Q: The target is a SmpA/OmlA domain-containing lipoprotein from Chryseobacterium sp. Leaf180: MDAIHDRQFEKVKKGMNISECRNILGEPDESKIFDNYIMDVYYYFPMAEARFFYSQKDRKLRTTWRTDCD

The starting binder is a nanobody: DVQLVESGGGLVQPGGSLRLSCAYSGSTSSDMFIDWYRQAPGKERELVAGIFIFRGGDADSTNYADSVKGRFTISRDSAKNTVYLQMNSLKPEDTAVYYCNALVFTRYSTYEYWGQGTQVTVSS

Structure prediction before any mutation:
């Protein structure tokens, strides 16, 4: 995982609006809408990803998820 | 695959209580959202309550629709792989089919699953 992505991810906090998060992270590589959540996906070398889950109602970040590397 | 089985629905008088259960099986080592939705006849399906379950040891995070805050409580029993919706002070407008939904995170994938629903009827 490159160090620039780690610093960007650390700037993003629970409760931030999706627009604020995207300004920090850039446009997501993928974005999916579920009934309750918007999921933004960022891919990074070589098979890693970070996922950012926003509540659909208030568009604020609820949690993040990163790939476990085996 | 994750399977979801709802139970605990029934007929209850206004002001009464019910506890719904959502038993999940298949993948207990994954992070997931478990949400309760409801759908009344002729209405759109709506979120009721949700819980985020971390495998990695963070405390569970809960979320509620405004219409149920203070009356409904979502919780889980990790030993039984079950999420509960405790519904207190029930009103006729809570009458609906209640569905359990799971958004499950695996390496490289996210999957969504639905249960078949359980009927809750609040009537005098």
């Amino acid at each position: 995982m490159d160090a620039i992505h780690d610093r960007q991810f650390e700037k993003v906090k629970k409760g931030m609006n999706i627009s604020e998060c995207r300004n920090i992270l850039g446009e997501p590589d993928e974005s999916k809408i579920f009934d309750n959540y918007i999921m933004d996906v960022y891919y990074y070398f070589p098979m890693a990803e970070a996922r950012f889950f926003y509540s659909q109602k208030d568009r604020k970040l609820r949690t993040t998820w990163r790939t476990d590397c085996d | 695959d994750v399977q979801l089985v709802e139970s605990g629905g029934g007929l209850v008088q206004p002001g009464g209580s019910l506890r719904l259960s959502c038993a999940y099986s298949g993948s207990t080592s994954s992070d997931m959202f478990i949400d309760w939705y409801r759908q009344a006849p002729g209405k759109e399906r709506e979120l009721v309550a949700g819980i985020f379950i971390f495998r990695g040891g963070d405390a569970d995070s809960t979320n509620y629709a405004d219409s149920v805050k203070g009356r409904f409580t979502i919780s889980r029993d990790s030993a039984k792989n079950t999420v509960y919706l405790q519904m207190n002070s029930l009103k006729p407008e809570d009458t609906a089919v209640y569905y359990c939904n799971a958004l499950v995170f695996t390496r490289y994938s996210t999957y969504e699953y639905w249960g078949q629903g359980t009927q809750v009827t609040v009537s005098s």

What is the site like?

A: It spans strands and loops, with aromatics (Phe34, Tyr37, Phe53, Trp65) among polar and charged residues (Asp35, Asn36, Arg51, Arg62). All structures and binding effects here are computed predictions, not laboratory measurements. Nanobody numbering is sequential. Each variant is made from the incumbent, the best design so far. Initially that is the starting binder, which has no reliable pose.

Q: What does Glu112 to Asp do in CDR3?

A: Predicted binding is about the same. The shorter side chain keeps its charge, and the pose stays uncertain.

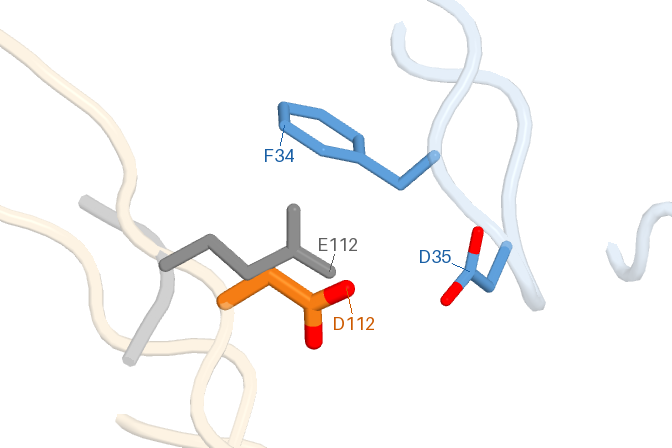
Glu112 to Asp beside target Phe34 and Asp35, with the old side chain gray, the new one orange and target residues blue. These views use one predicted model apiece and draw its polar contacts as dashes; some don't hold up in repeat predictions, and the text doesn't count them.

Q: And Phe33 to Pro in CDR1?

A: It is predicted to be neutral. Trading an aromatic ring for a constrained backbone leaves the placement unresolved.

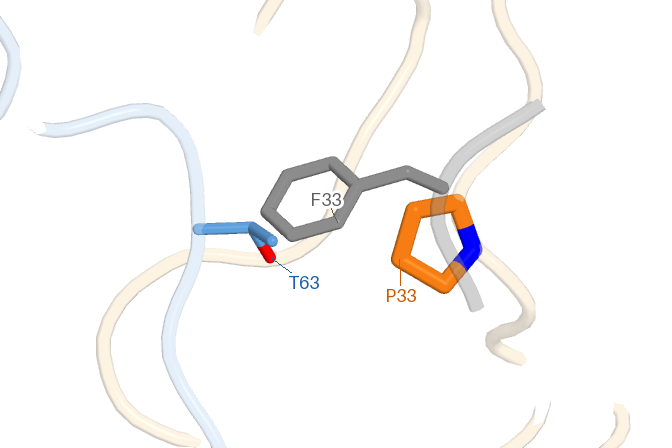
Phe33 to Pro near target Thr63, with the old binder overlaid on the new pose.

Q: What about Met32 to Arg in CDR1, with Thr106 to Ser and Tyr108 to Arg in CDR3?

A: Predicted affinity holds level. The added positive charges bring no dependable pose.

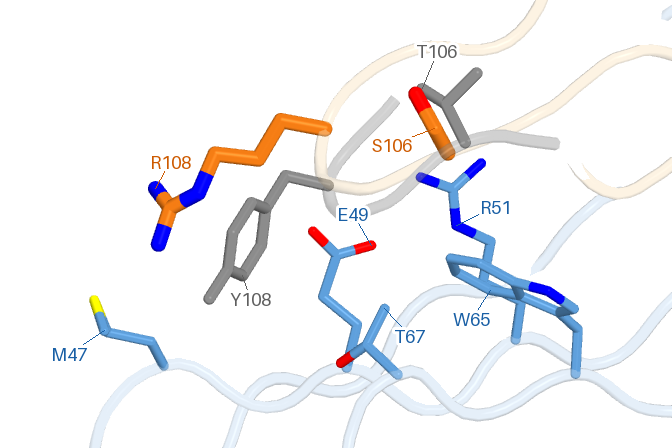
Tyr108 to Arg and Thr106 to Ser near target Glu49, Arg51 and Trp65.

Q: Asp58 to Ser in CDR2, with Thr106 to Asp and Glu112 to Thr?

A: This is a comparable predicted binder. With the acidic groups rearranged, there are still no trustworthy contacts.

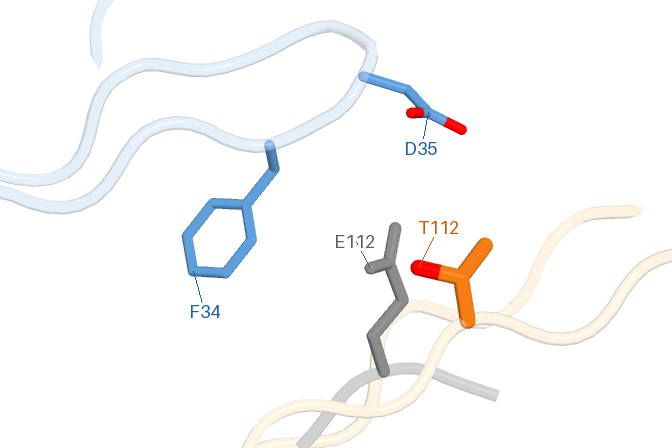
Glu112 to Thr beside target Phe34 and Asp35.

Q: Thr110 to Trp in CDR3?

A: Predicted binding hardly changes. A large aromatic here does not settle the pose.

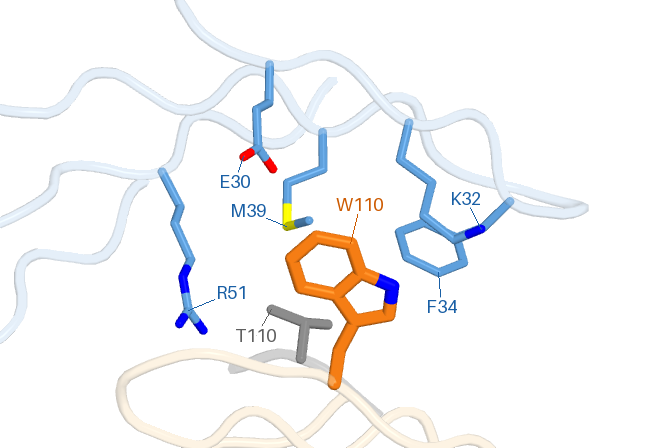
Thr110 to Trp near target Phe34, Met39 and Arg51.

Q: Leu103 to Ile, Thr106 to Asn and Tyr108 to Glu, all in CDR3?

A: Predicted affinity is similar, so the starting design remains the incumbent. A pose does emerge: Ile103 rests on target Phe34 and Tyr37, Asn106 hydrogen-bonds through its backbone to target Arg51, and Glu108 grazes that arginine.

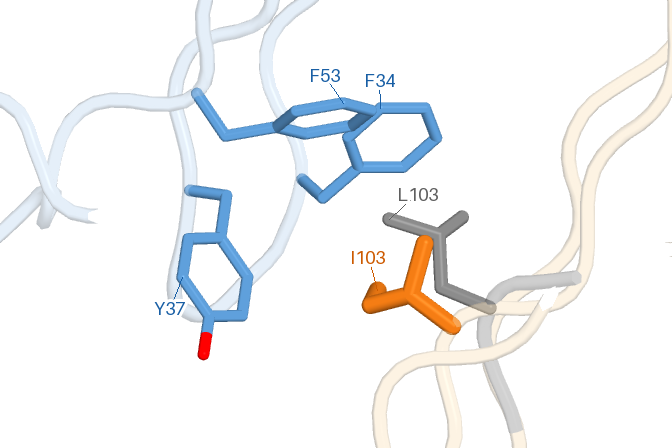
Leu103 to Ile among target Phe34, Tyr37 and Phe53.

Q: What about Met32 to Arg and Tyr108 to Arg, this time with Phe54 to Asp in CDR2?

A: Predicted binding is much stronger, and all three mutations carry forward into a new incumbent. It has a credible pose, but their contacts do not explain the gain: Arg32 and Asp54 make no lasting contact, and Arg108 only brushes target Arg51. Both arginines brought no gain alongside Ser106, which hints that Asp54 matters, though it is not tested alone.

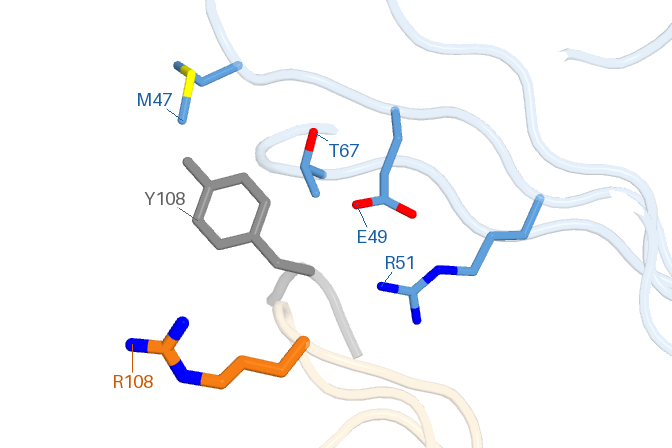
Tyr108 to Arg near target Met47, Glu49 and Arg51.

Q: Gly50 to Leu in CDR2, with Thr106 to Lys and Glu112 to Tyr?

A: Predicted affinity falls. Lys106 keeps the backbone bond to target Arg51. Tyr112 hydrogen-bonds to target Asp35 but lacks glutamate's bonds to the backbone of target Asp35 and Asn36. Leu50 adds bulk near target Arg62, the pose shifts, and binder Asp35 loses its salt bridge to that arginine. These polar losses may explain the decline.

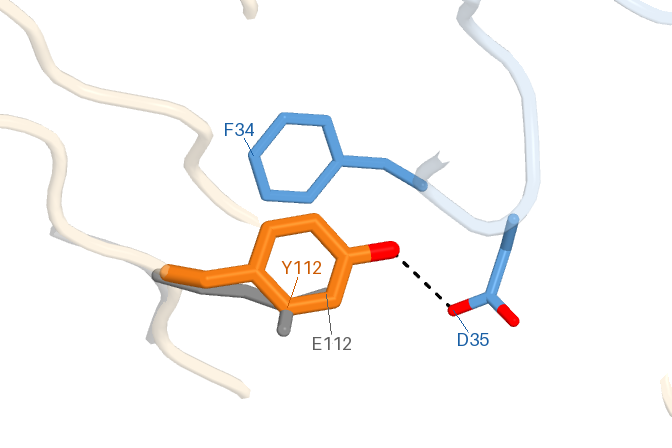
Glu112 to Tyr beside target Phe34 and Asp35, with the old binder overlaid on the new pose.

Q: Asp31 to Val and Phe33 to Ile in CDR1, plus Thr110 to Gly?

A: This is a far poorer predicted binder, with no reliable placement. In the incumbent, Asp31 hydrogen-bonds to target Trp65, Phe33 lies against target Arg62 and Thr63, and Thr110 touches target Phe34 and Phe53 while bonding to Arg51. The replacements remove both hydrogen-bonding groups and the ring, so any could contribute.

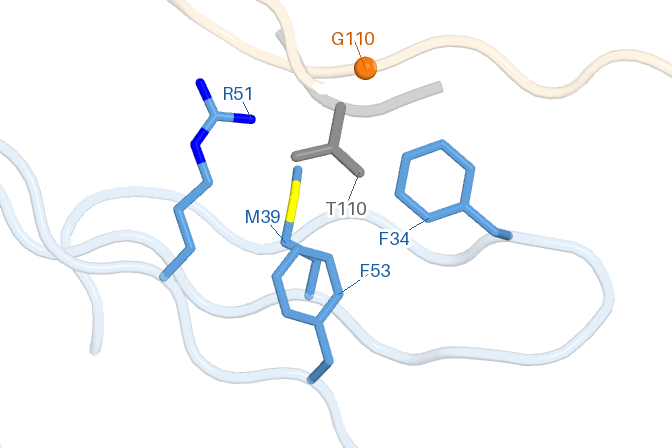
Thr110 to Gly near target Phe34, Arg51 and Phe53.

Q: And Phe33 to Ile alone?

A: That is predicted to diminish binding sharply. Ile33 meets target Phe53 instead of Arg62 and Thr63. CDR3 gains some contacts but loses others, including the bonds from Arg107 to target Arg51 and from Glu112 to target Asn36. The flat ring probably seats the binder in a way the branched side chain cannot.

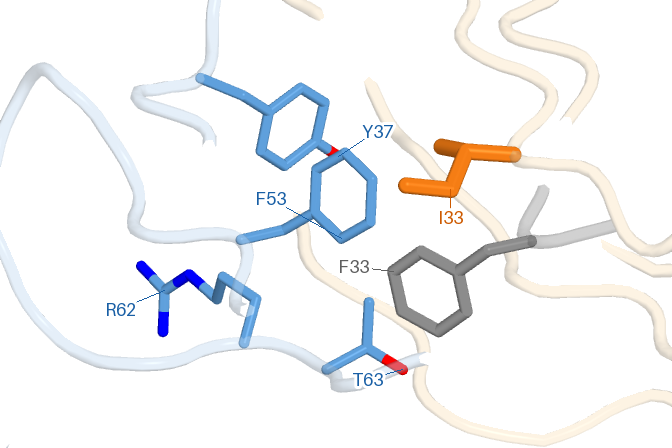
Phe33 to Ile among target Tyr37, Phe53, Arg62 and Thr63.

Q: Asp31 to Leu, with Phe105 to Met and Arg107 to Lys in CDR3?

A: Predicted binding is much weaker, and the pose becomes uncertain. In the incumbent, Phe105 sits against target Phe53 and Trp65, and Arg107's backbone bonds to target Arg51. Leucine's side chain cannot hydrogen-bond to target Trp65 in place of Asp31, a possible cause that this variant does not isolate.

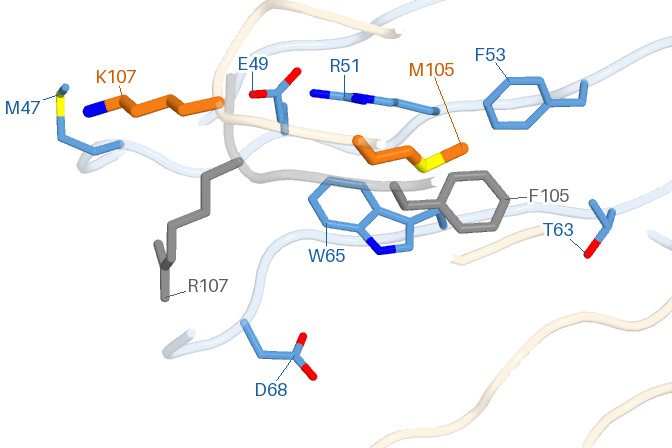
Phe105 to Met and Arg107 to Lys near target Arg51, Phe53 and Trp65.

Q: What does the binder's Asp35 to Glu do in CDR1?

A: Predicted affinity rises greatly, making this the incumbent. Like aspartate, Glu35 hydrogen-bonds to target Tyr37 and forms a salt bridge with target Arg62. The partners are unchanged, so contacts alone do not explain the gain. The extra methylene may let the carboxylate reach them with less strain.

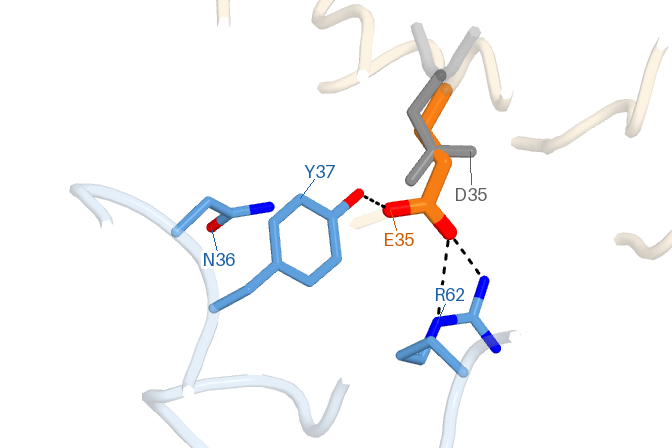
Binder Asp35 to Glu beside target Asn36, Tyr37 and Arg62.

Q: Asp54 to Asn and Arg55 to Ile in CDR2, with Glu112 to Gln?

A: The combination is predicted to be harmful. Position 54 still has no stable contact, and Ile55 loses arginine's light touch on target Trp65. Gln112 removes a like-charge pairing with target Asp35 and still bonds to target Asn36, though no longer to its backbone. Packing also disappears between binder Phe33 and target Tyr37, and between binder Tyr37 and target Asn36. No single mutation can be blamed.

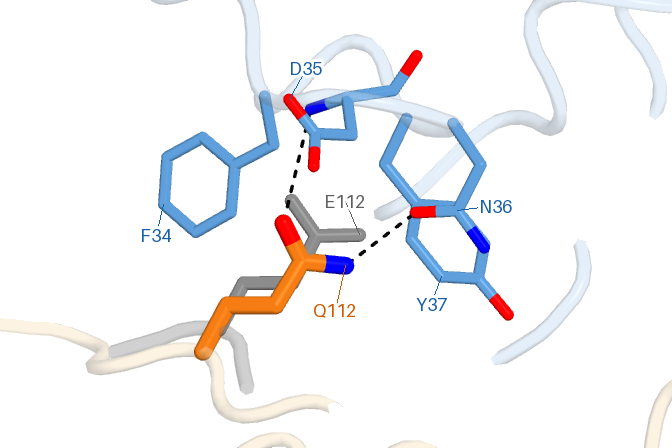
Glu112 to Gln beside target Phe34, Asp35 and Asn36.

Q: Phe52 to Ala in CDR2, with Arg108 to Tyr and Glu112 to Thr?

A: Predicted affinity falls steeply. Ala52 gives up the ring's light contacts with target Thr63, Thr64 and Trp65, and only skims target Lys14. Position 108 still grazes target Arg51. Thr112 bonds to target Asp35 but loses the bonds to that loop's backbone, perhaps because it is too short. Their separate costs are unknown.

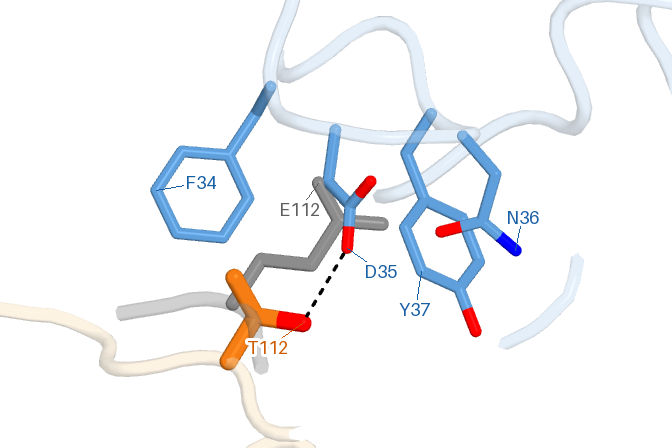
Glu112 to Thr near target Phe34, Asp35 and Asn36.

Q: Phe105 to Tyr?

A: It makes a much poorer predicted binder. The ring still lies on target Phe53 and Trp65, but binder Phe33 loses its packing with target Tyr37, as does Glu112 with target Asp35. A new hydrogen bond between the two chains' Tyr37 residues does not compensate. The added hydroxyl may fit poorly in this aromatic patch.

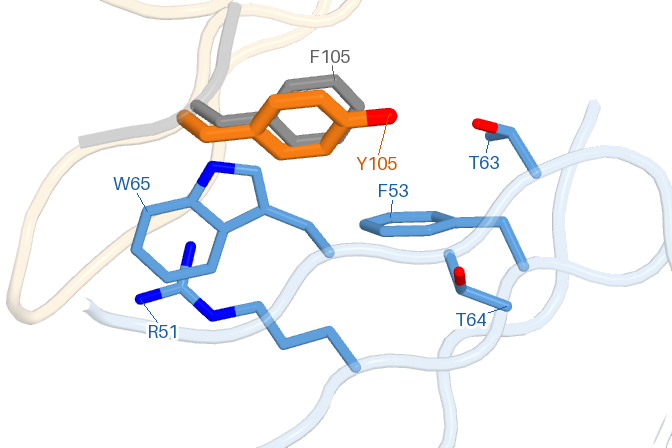
Phe105 to Tyr among target Phe53, Thr63 and Trp65.

Q: And Phe105 to Met?

A: It is predicted to be harmless, and the incumbent stays. Methionine keeps the contacts with target Phe53 and Trp65, while binder Thr110 picks up target Met39. Nonpolar packing seems to matter more here than aromaticity.

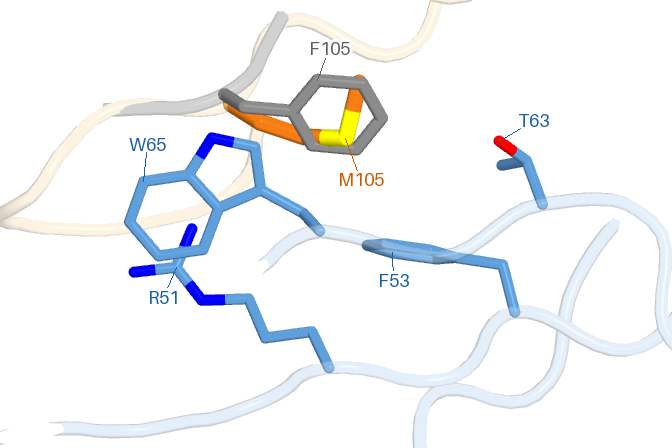
Phe105 to Met among target Phe53, Thr63 and Trp65.

Q: Arg107 to Lys?

A: Predicted binding is essentially unchanged, and the mutation is not kept. The bond to target Arg51 uses the binder's backbone, which lysine supplies equally. With Met105 and Lys107 each tolerated, Leu31 becomes the likeliest cause of their earlier joint loss, although that variant also lacked Glu35.

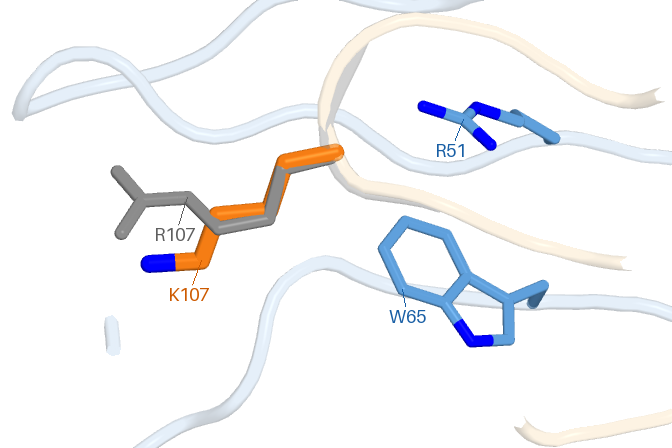
Arg107 to Lys near target Arg51 and Trp65.

Q: Which design is best overall?

A: The one carrying Met32 to Arg, Asp35 to Glu, Phe54 to Asp and Tyr108 to Arg. It has a confidently modelled interface and far stronger predicted binding than the start: DVQLVESGGGLVQPGGSLRLSCAYSGSTSSDRFIEWYRQAPGKERELVAGIFIDRGGDADSTNYADSVKGRFTISRDSAKNTVYLQMNSLKPEDTAVYYCNALVFTRRSTYEYWGQGTQVTVSS

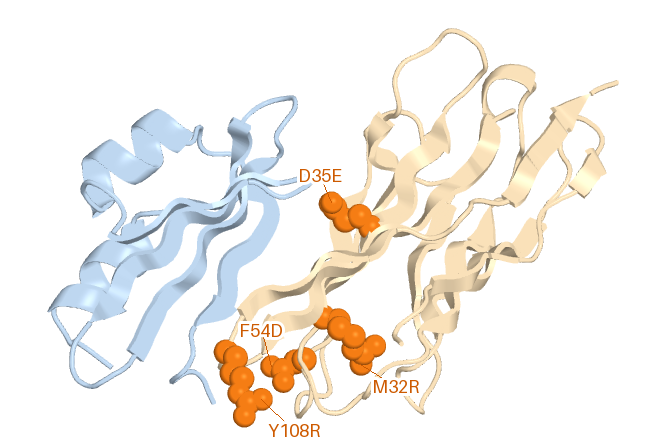
The final complex, with the target pale blue, the binder pale orange and side chains that differ from the start as orange spheres.

Q: What does this target want from a binder?

A: The predictions favor nonpolar packing bordered by well-placed polar groups. In CDR1, they favor Glu35 over aspartate for reaching target Tyr37 and Arg62, the Phe33 ring beside it, and probably Asp31 against target Trp65.

In CDR3, Leu103, Thr110 and phenylalanine or methionine at 105 cover the target's aromatics. The backbone at 106, 107 and 109 holds target Arg51, and Glu112 reaches the backbone of target Asp35 and Asn36. The framework contributes too, with binder Tyr37 and Trp114 on that same loop and Glu44 paired with target Lys57. Arg32, Asp54 and Arg108 are favored as a set, despite little direct contact.

The predictions argue against isoleucine at 33 and tyrosine at 105. Less certainly, since other mutations came along, they also disfavor nonpolar residues at 31 and replacing Glu112.